Sequence edits to a minibinder against a magnesium/cobalt efflux protein

The target is a magnesium/cobalt efflux protein from Alphaproteobacteria, possibly a single domain of it.

Target sequence: MKLNFSNFFKKNKANNSDKILDKELEQFVAKRINADDSNGNNLSHENELLKNLAGLRGITASDVMIPRIDIVSVAMSDDFDEIVKQLIKTNHSRVPVRNESLDDIVGILHIKDVLANLFLKEKQDIKNLIKKPIFVSPSISLLDLLYEMRVKRRHLALVVDEYGGIDGLVTIEDLVEELVGEIEDEHDLSSEYRQDKLEDGSIIVDARITIDQLEDLFSSIRKEDLNDEIETLGGFIISIAGRVPVKGQVIKYSPSGFKFEILEADPRKVILVKIRGLNKIVSFEKQNL

Starting binder sequence: MRAFIEAFRRLDYKNRQRVYRVLRIARRNRGNEALLRLAERSRRRFRGIPEVRRFLFDLIRRNAGNPRRLFRAADRLERELRRAAAQ

Modelled complex:
Amino acid sequence: MKLNFSNFFKKNKANNSDKILDKELEQFVAKRINADDSNGNNLSHENELLKNLAGLRGITASDVMIPRIDIVSVAMSDDFDEIVKQLIKTNHSRVPVRNESLDDIVGILHIKDVLANLFLKEKQDIKNLIKKPIFVSPSISLLDLLYEMRVKRRHLALVVDEYGGIDGLVTIEDLVEELVGEIEDEHDLSSEYRQDKLEDGSIIVDARITIDQLEDLFSSIRKEDLNDEIETLGGFIISIAGRVPVKGQVIKYSPSGFKFEILEADPRKVILVKIRGLNKIVSFEKQNL
Amino acid sequence: MRAFIEAFRRLDYKNRQRVYRVLRIARRNRGNEALLRLAERSRRRFRGIPEVRRFLFDLIRRNAGNPRRLFRAADRLERELRRAAAQ
């Protein structure tokens, strides 16, 4: 159970070392939280990462895998041209290679190796392009799986049951996606967007917040003023303004009387907004679901 | 529901698997804190596809606190999505 977390932070060591590291990490986190007020730099980012990692302890390969029914594979008996066609059509970087069924796996084929082979004057037999798979239990934790895939330098793991049947597969990209969430935006590492409540009852909010997170605002917007393309507060403001507004501009939503003062914007998007008329918007509901 | 299914039919393989993963995790009854994280992750993951994002967030939020109802709702939805994908 706790071995999963310890393995993530330590390489090349036995399970005893992992248990000791887990205890030390717990003590370290506790001390850092208690001392947080002393010098107050970026410790909140560390704490959020540690909370995210701790919350993943109960998630296993079976939770995140592509299940057997959805596995795209190629047969060893298919000729090379057919395999190339299938790989291009499905847009998969790596696929299992099977004999008669998924329960008889030969290995893993990477599209870049197949493409490189197409440019050789003497094409290699497909057997020479196949890499060894790794096989893992459905119950292996994501952290242990990431460690094993990293150490063995494998980007795809096959999930097998106790009888050797294939339950699914996991890619390292899917693992990373679950472990760190949406990495594409640094602000998504926080569970809360910036929100500053002012004395006059107005609120300063990051424009990337989704309209549904602002329930009082969302309930006050007429349905005809929303369409499928409007997702964020910034997008809504652009829609009612007719263009990307500039810093200092005030946009009024007349049906409800809300006023949106643009605190930061660039030519393509709104960044930071002060919302007036929101005495009924007390907080986001995320923490009390 | 219909807008969500139509949007799902237009998803590529990778995004369909992301939807199935949300439903699979939701069915395992991970407590309210874990379901809140799942809902938040789903919201960020499908930011550009509001029909999917809003529906999945509502599904999880509406059924949080009742694990059996969440299981049945997610299971029924996956069956409908797989029928829609087969068309």

All structures and binding effects described here are computed, and none is measured.

The first variant changes R to N at position 54, in binder helix 4, and scores level with the starting design. R54 hydrogen bonds to the backbone of target I230, whereas the shorter asparagine finds no steady partner. The pose shifts, breaking salt bridges to target D212 and E215, while new contacts with target S62 and G181 may compensate. The start remains the working design.

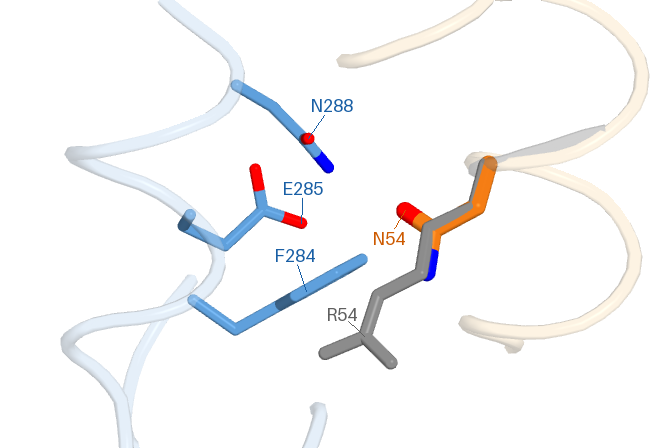
R to N at position 54 with target F284, E285 and N288, the old binder overlaid on the new pose; close-ups show old side chains gray, new ones orange and target residues blue. Each close-up shows one of several predicted models, with close polar atoms joined by dashes; the text follows the consensus of the predictions, so the two can differ.

With F to A at position 46, in helix 3, predicted binding is weaker. Neither residue holds a target contact, so the effect is probably indirect: the large ring may support the binder's own fold. In the shifted pose, binder L35 and L38 reach target I59, but binder R41 loses its salt bridge to target E178. The edit is dropped.

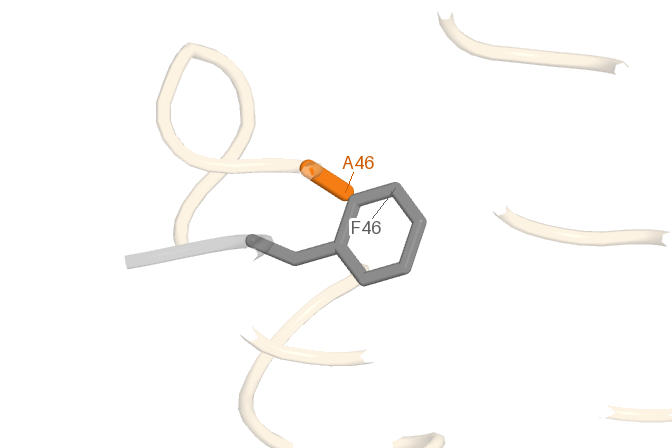
F to A at position 46, with no target residue close enough to draw.

A variant combining Q to R at position 17, R to F at position 43 and L to F at position 59 scores far below the working design. Position 17 trades its hydrogen bond with target D70 for a salt bridge to target D174. Position 43 moves from target Q213 to E26, and position 59 stays off the interface. The shifted binder also loses salt bridges from R21 to target D174 and from R53 to target D212. No single edit can be blamed, and none is kept.

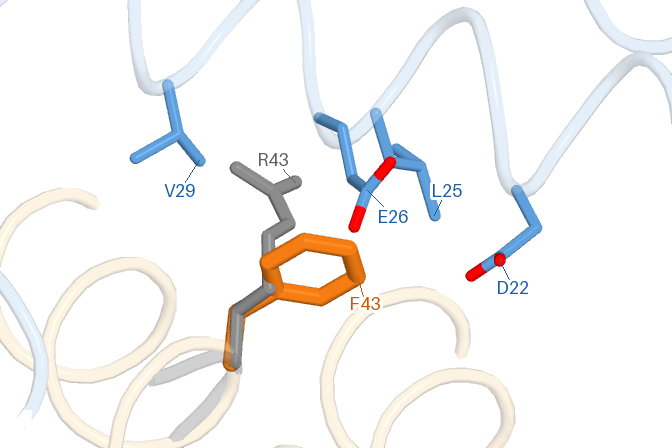
R to F at position 43 with target D22, L25, E26 and V29, the old binder overlaid on the new pose.

Changing Y to F at position 13, in helix 2, gives stronger predicted binding. The tyrosine lies against target I66, V72 and H92 and hydrogen bonds to the backbone of target D70. Phenylalanine gives up that bond and the V72 contact but stays against I66 and H92. This partly nonpolar patch seems to suit a plain aromatic ring, although an accompanying pose shift may also contribute. This variant becomes the working design.

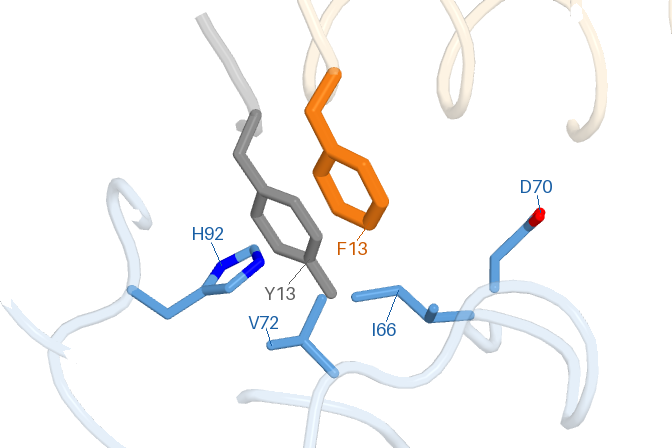
Y to F at position 13 with target I66, D70, V72 and H92.

The edit R to M at position 41, in helix 3, leaves the binder far less likely to bind, by the model. R41 forms a salt bridge with target E178, while the uncharged methionine has no lasting contact, and the binder adopts a different pose. The charge pair plausibly helps fix the binder's orientation, and arginine is retained.

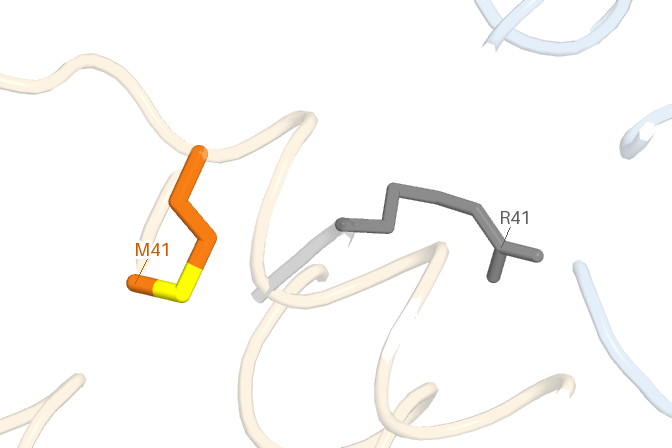
R to M at position 41, the old binder overlaid on the new pose, with no target residue close enough to draw.

Together, N to L at position 29, R to A at position 37 and F to Y at position 55 outperform the working design in silico. None of the old residues has a steady target contact. Now L29, in the loop after helix 2, rests against target I59, a favorable nonpolar pairing. A37 only grazes target K51, and Y55 stays off the interface. As the pose shifts, binder R41 gains a hydrogen bond to target N52 and binder R43 a salt bridge to target D212, while some helix 2 contacts are lost. Credit cannot be divided among the edits, and all three enter the working design.

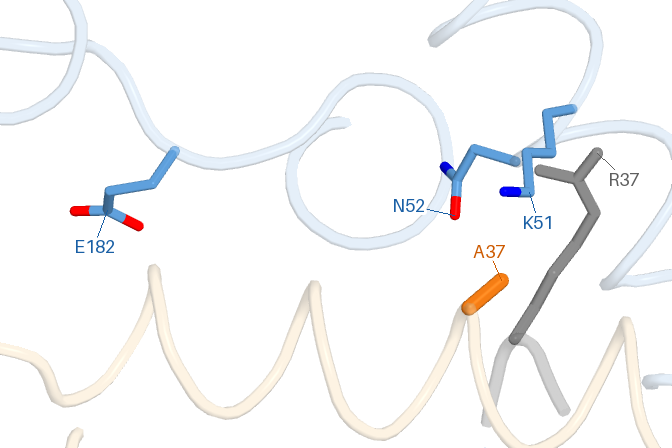
R to A at position 37 with target K51, N52 and E182.

Substituting R to K at position 21, in helix 2, comes out behind in the prediction. R21 forms salt bridges with target D174, E177 and E178, whereas lysine pairs with E178 alone. Since the charge is unchanged, arginine's broad guanidinium group is probably what lets it span this acidic cluster. R21 stays.

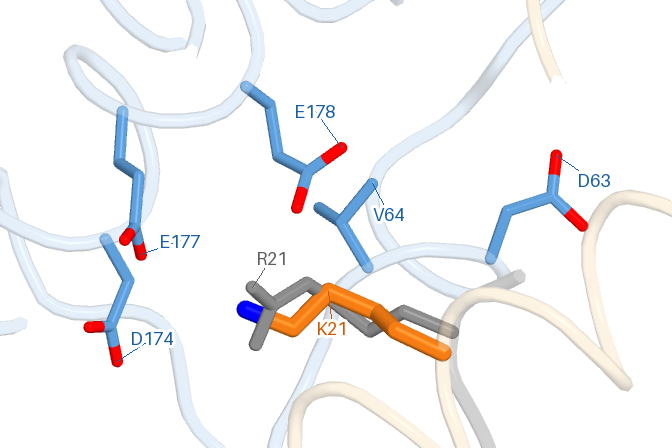
R to K at position 21 with target D63, V64, D174, E177 and E178.

For A to E at position 3, in helix 1, predicted binding is essentially unchanged. Both residues merely brush target D228, so the added negative charge is probably too peripheral to matter. The edit is not adopted.

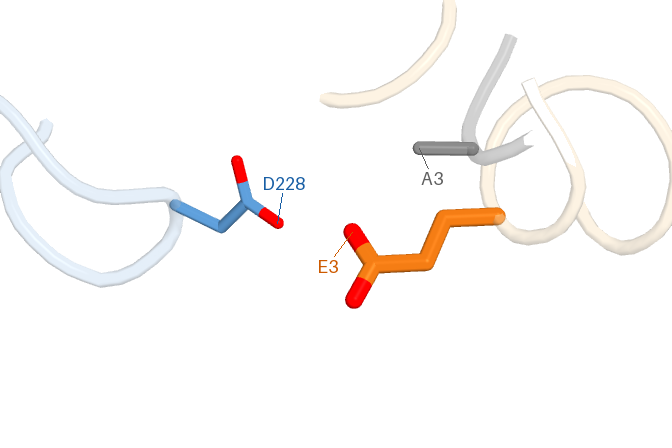
A to E at position 3 with target D228.

The next variant joins A to E at position 3 with D to E at position 75 and R to E at position 76, and it scores on a par with the working design. Position 3 loses its marginal contact with target D228, and positions 75 and 76, in helix 5, engage no target residue before or after. Extra negative charge appears tolerated away from the interface. The working design stands.

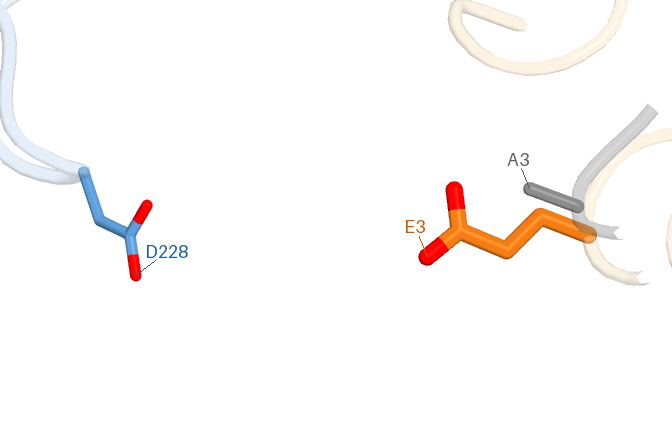
A to E at position 3, in the combined variant, with target D228.

Changing A to L at position 73, in helix 5, makes no clear difference in silico. Neither side chain engages the target, and a new contact between binder R61 and target E215 brings no evident benefit. Alanine is kept.

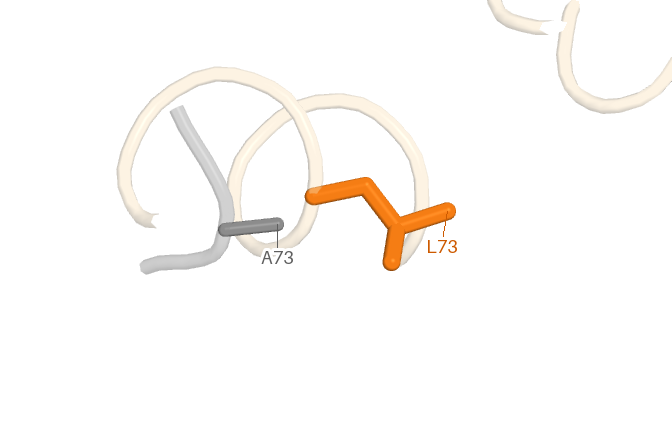
A to L at position 73, with no target residue close enough to draw.

With E to P at position 51, in helix 4, the binder is about as likely to bind, by the model. E51 sits against the like-charged target D228, which proline only skims. Any relief of repulsion may be offset by the lost packing or by the loss of binder R43's salt bridge to target D212. The edit is not carried forward.

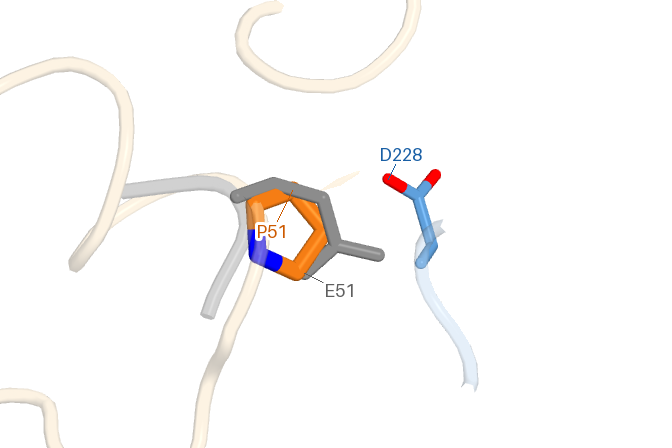
E to P at position 51 with target D228.

The combination of I to L at position 25, A to I at position 34 and R to W at position 53 underperforms in silico. Position 25 keeps target I59 and adds D63, while position 34 loses its close fit against target G55. Tryptophan cannot replace R53's salt bridge to target D212, and in the shifted pose binder R43 lets go of D212 too. Leaving that acid unpaired is a plausible cause, though no edit is isolated. All are discarded.

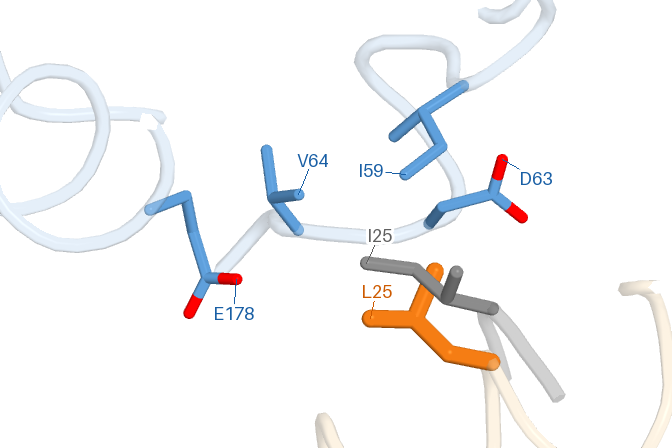
I to L at position 25 with target I59, D63, V64 and E178.

A variant carrying R to W at position 41, R to L at position 44 and R to V at position 47 comes out far behind in the prediction. In the working design, R41 pairs with target E178, R44 with target E48, and R47 with target E184 and D188. Nonpolar side chains cannot form these salt bridges, and the model finds no reliable placement for the binder. Losing R41 was already costly alone, so the shares of the other edits are unknown. The arginines remain.

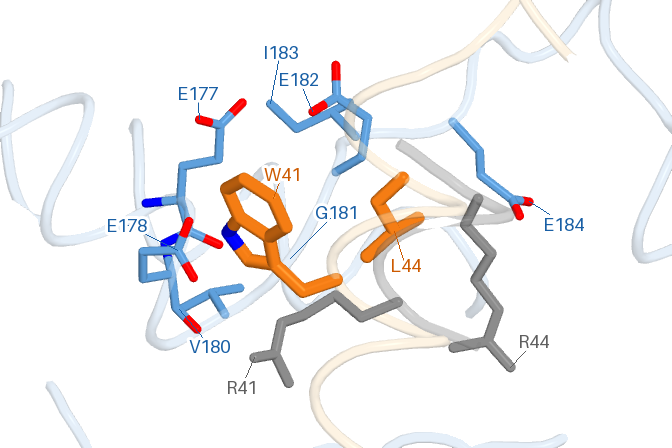
R to W at position 41 and R to L at position 44 near target E177, E178 and E182, the variant overlaid on the earlier pose.

After R to K at position 18, L to P at position 29 and A to M at position 34, predicted binding is much weaker. R18 bridges to target E177 and E182, but lysine scarcely reaches E177. P29 loses the leucine's contact with target I59, and position 34 moves from target G55 onto I59. The pose shifts, and binder R21 loses its salt bridge to E177. A looser hold on the acidic cluster may explain the result, but the edits cannot be separated. None is adopted.

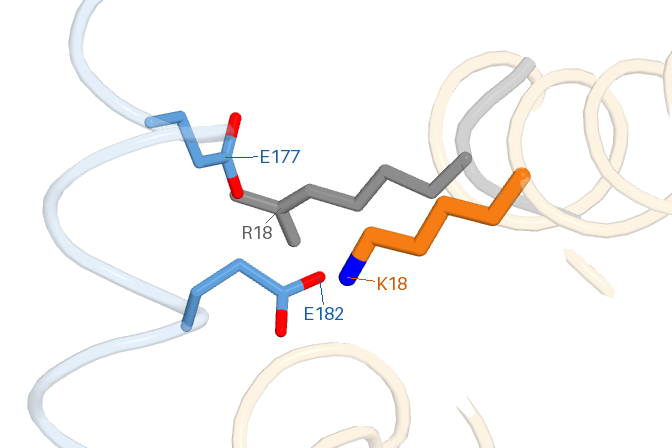
R to K at position 18 with target E177 and E182.

The edit R to M at position 45, in helix 3, scores below the working design. Methionine lies against target E177 but cannot reproduce the arginine's salt bridge to target E178, and binder R44 also loses its pairing with target E48. Packing alone seems a poor substitute for charge here, so R45 stays.

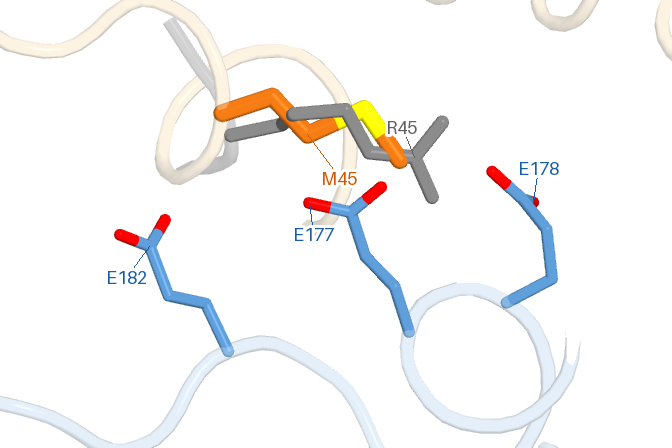
R to M at position 45 with target E177, E178 and E182.

Combining Q to M at position 17, R to Y at position 24 and R to L at position 53 scores far below the working design. Q17 hydrogen bonds to target D70, R24 to the backbone of target D63 and M65, and R53 forms a salt bridge with target D212. The variant cannot be placed with confidence, so its contacts are unknown. Replacing these polar anchors together is the likely cause, and the edits are dropped.

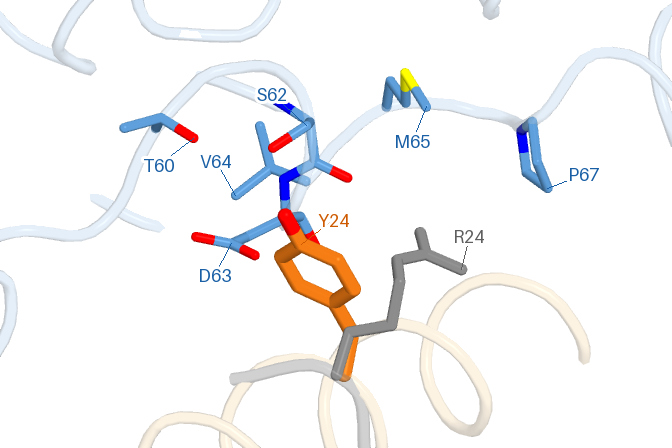
R to Y at position 24 with target S62, D63, V64 and M65, the variant overlaid on the earlier pose.

The best design overall carries Y to F at position 13, N to L at position 29, R to A at position 37 and F to Y at position 55. It scores far above the start, and its interface is predicted with confidence.

Final binder sequence: MRAFIEAFRRLDFKNRQRVYRVLRIARRLRGNEALLALAERSRRRFRGIPEVRRYLFDLIRRNAGNPRRLFRAADRLERELRRAAAQ

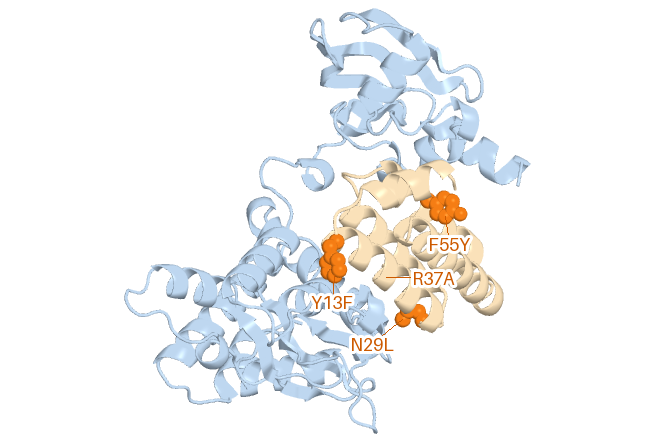
The final complex, with the target pale blue, the binder pale orange and side chains that differ from the start as orange spheres.

The predictions favor a binder that presents arginines from helices 2 and 3 to the target's acidic cluster at D174, E177 and E178. Single edits support binder R21, R41 and R45: lysine falls short at 21, as does methionine at 41 and 45. Combined edits suggest, less directly, keeping binder R18, R44, R47 and R53 against neighboring acids, and hydrogen-bond donors at 17 and 24.

Nonpolar side chains are favored where the target offers nonpolar partners: phenylalanine at binder position 13 against target I66 and H92 and, more tentatively, leucine at 29 against target I59, with a small residue at 34 beside target G55. Binder F46 is worth keeping despite having no steady target contact, while positions 3, 51, 54, 73, 75 and 76 tolerate the changes tried. Above all, the predictions argue against replacing the arginines at the acidic cluster with nonpolar residues.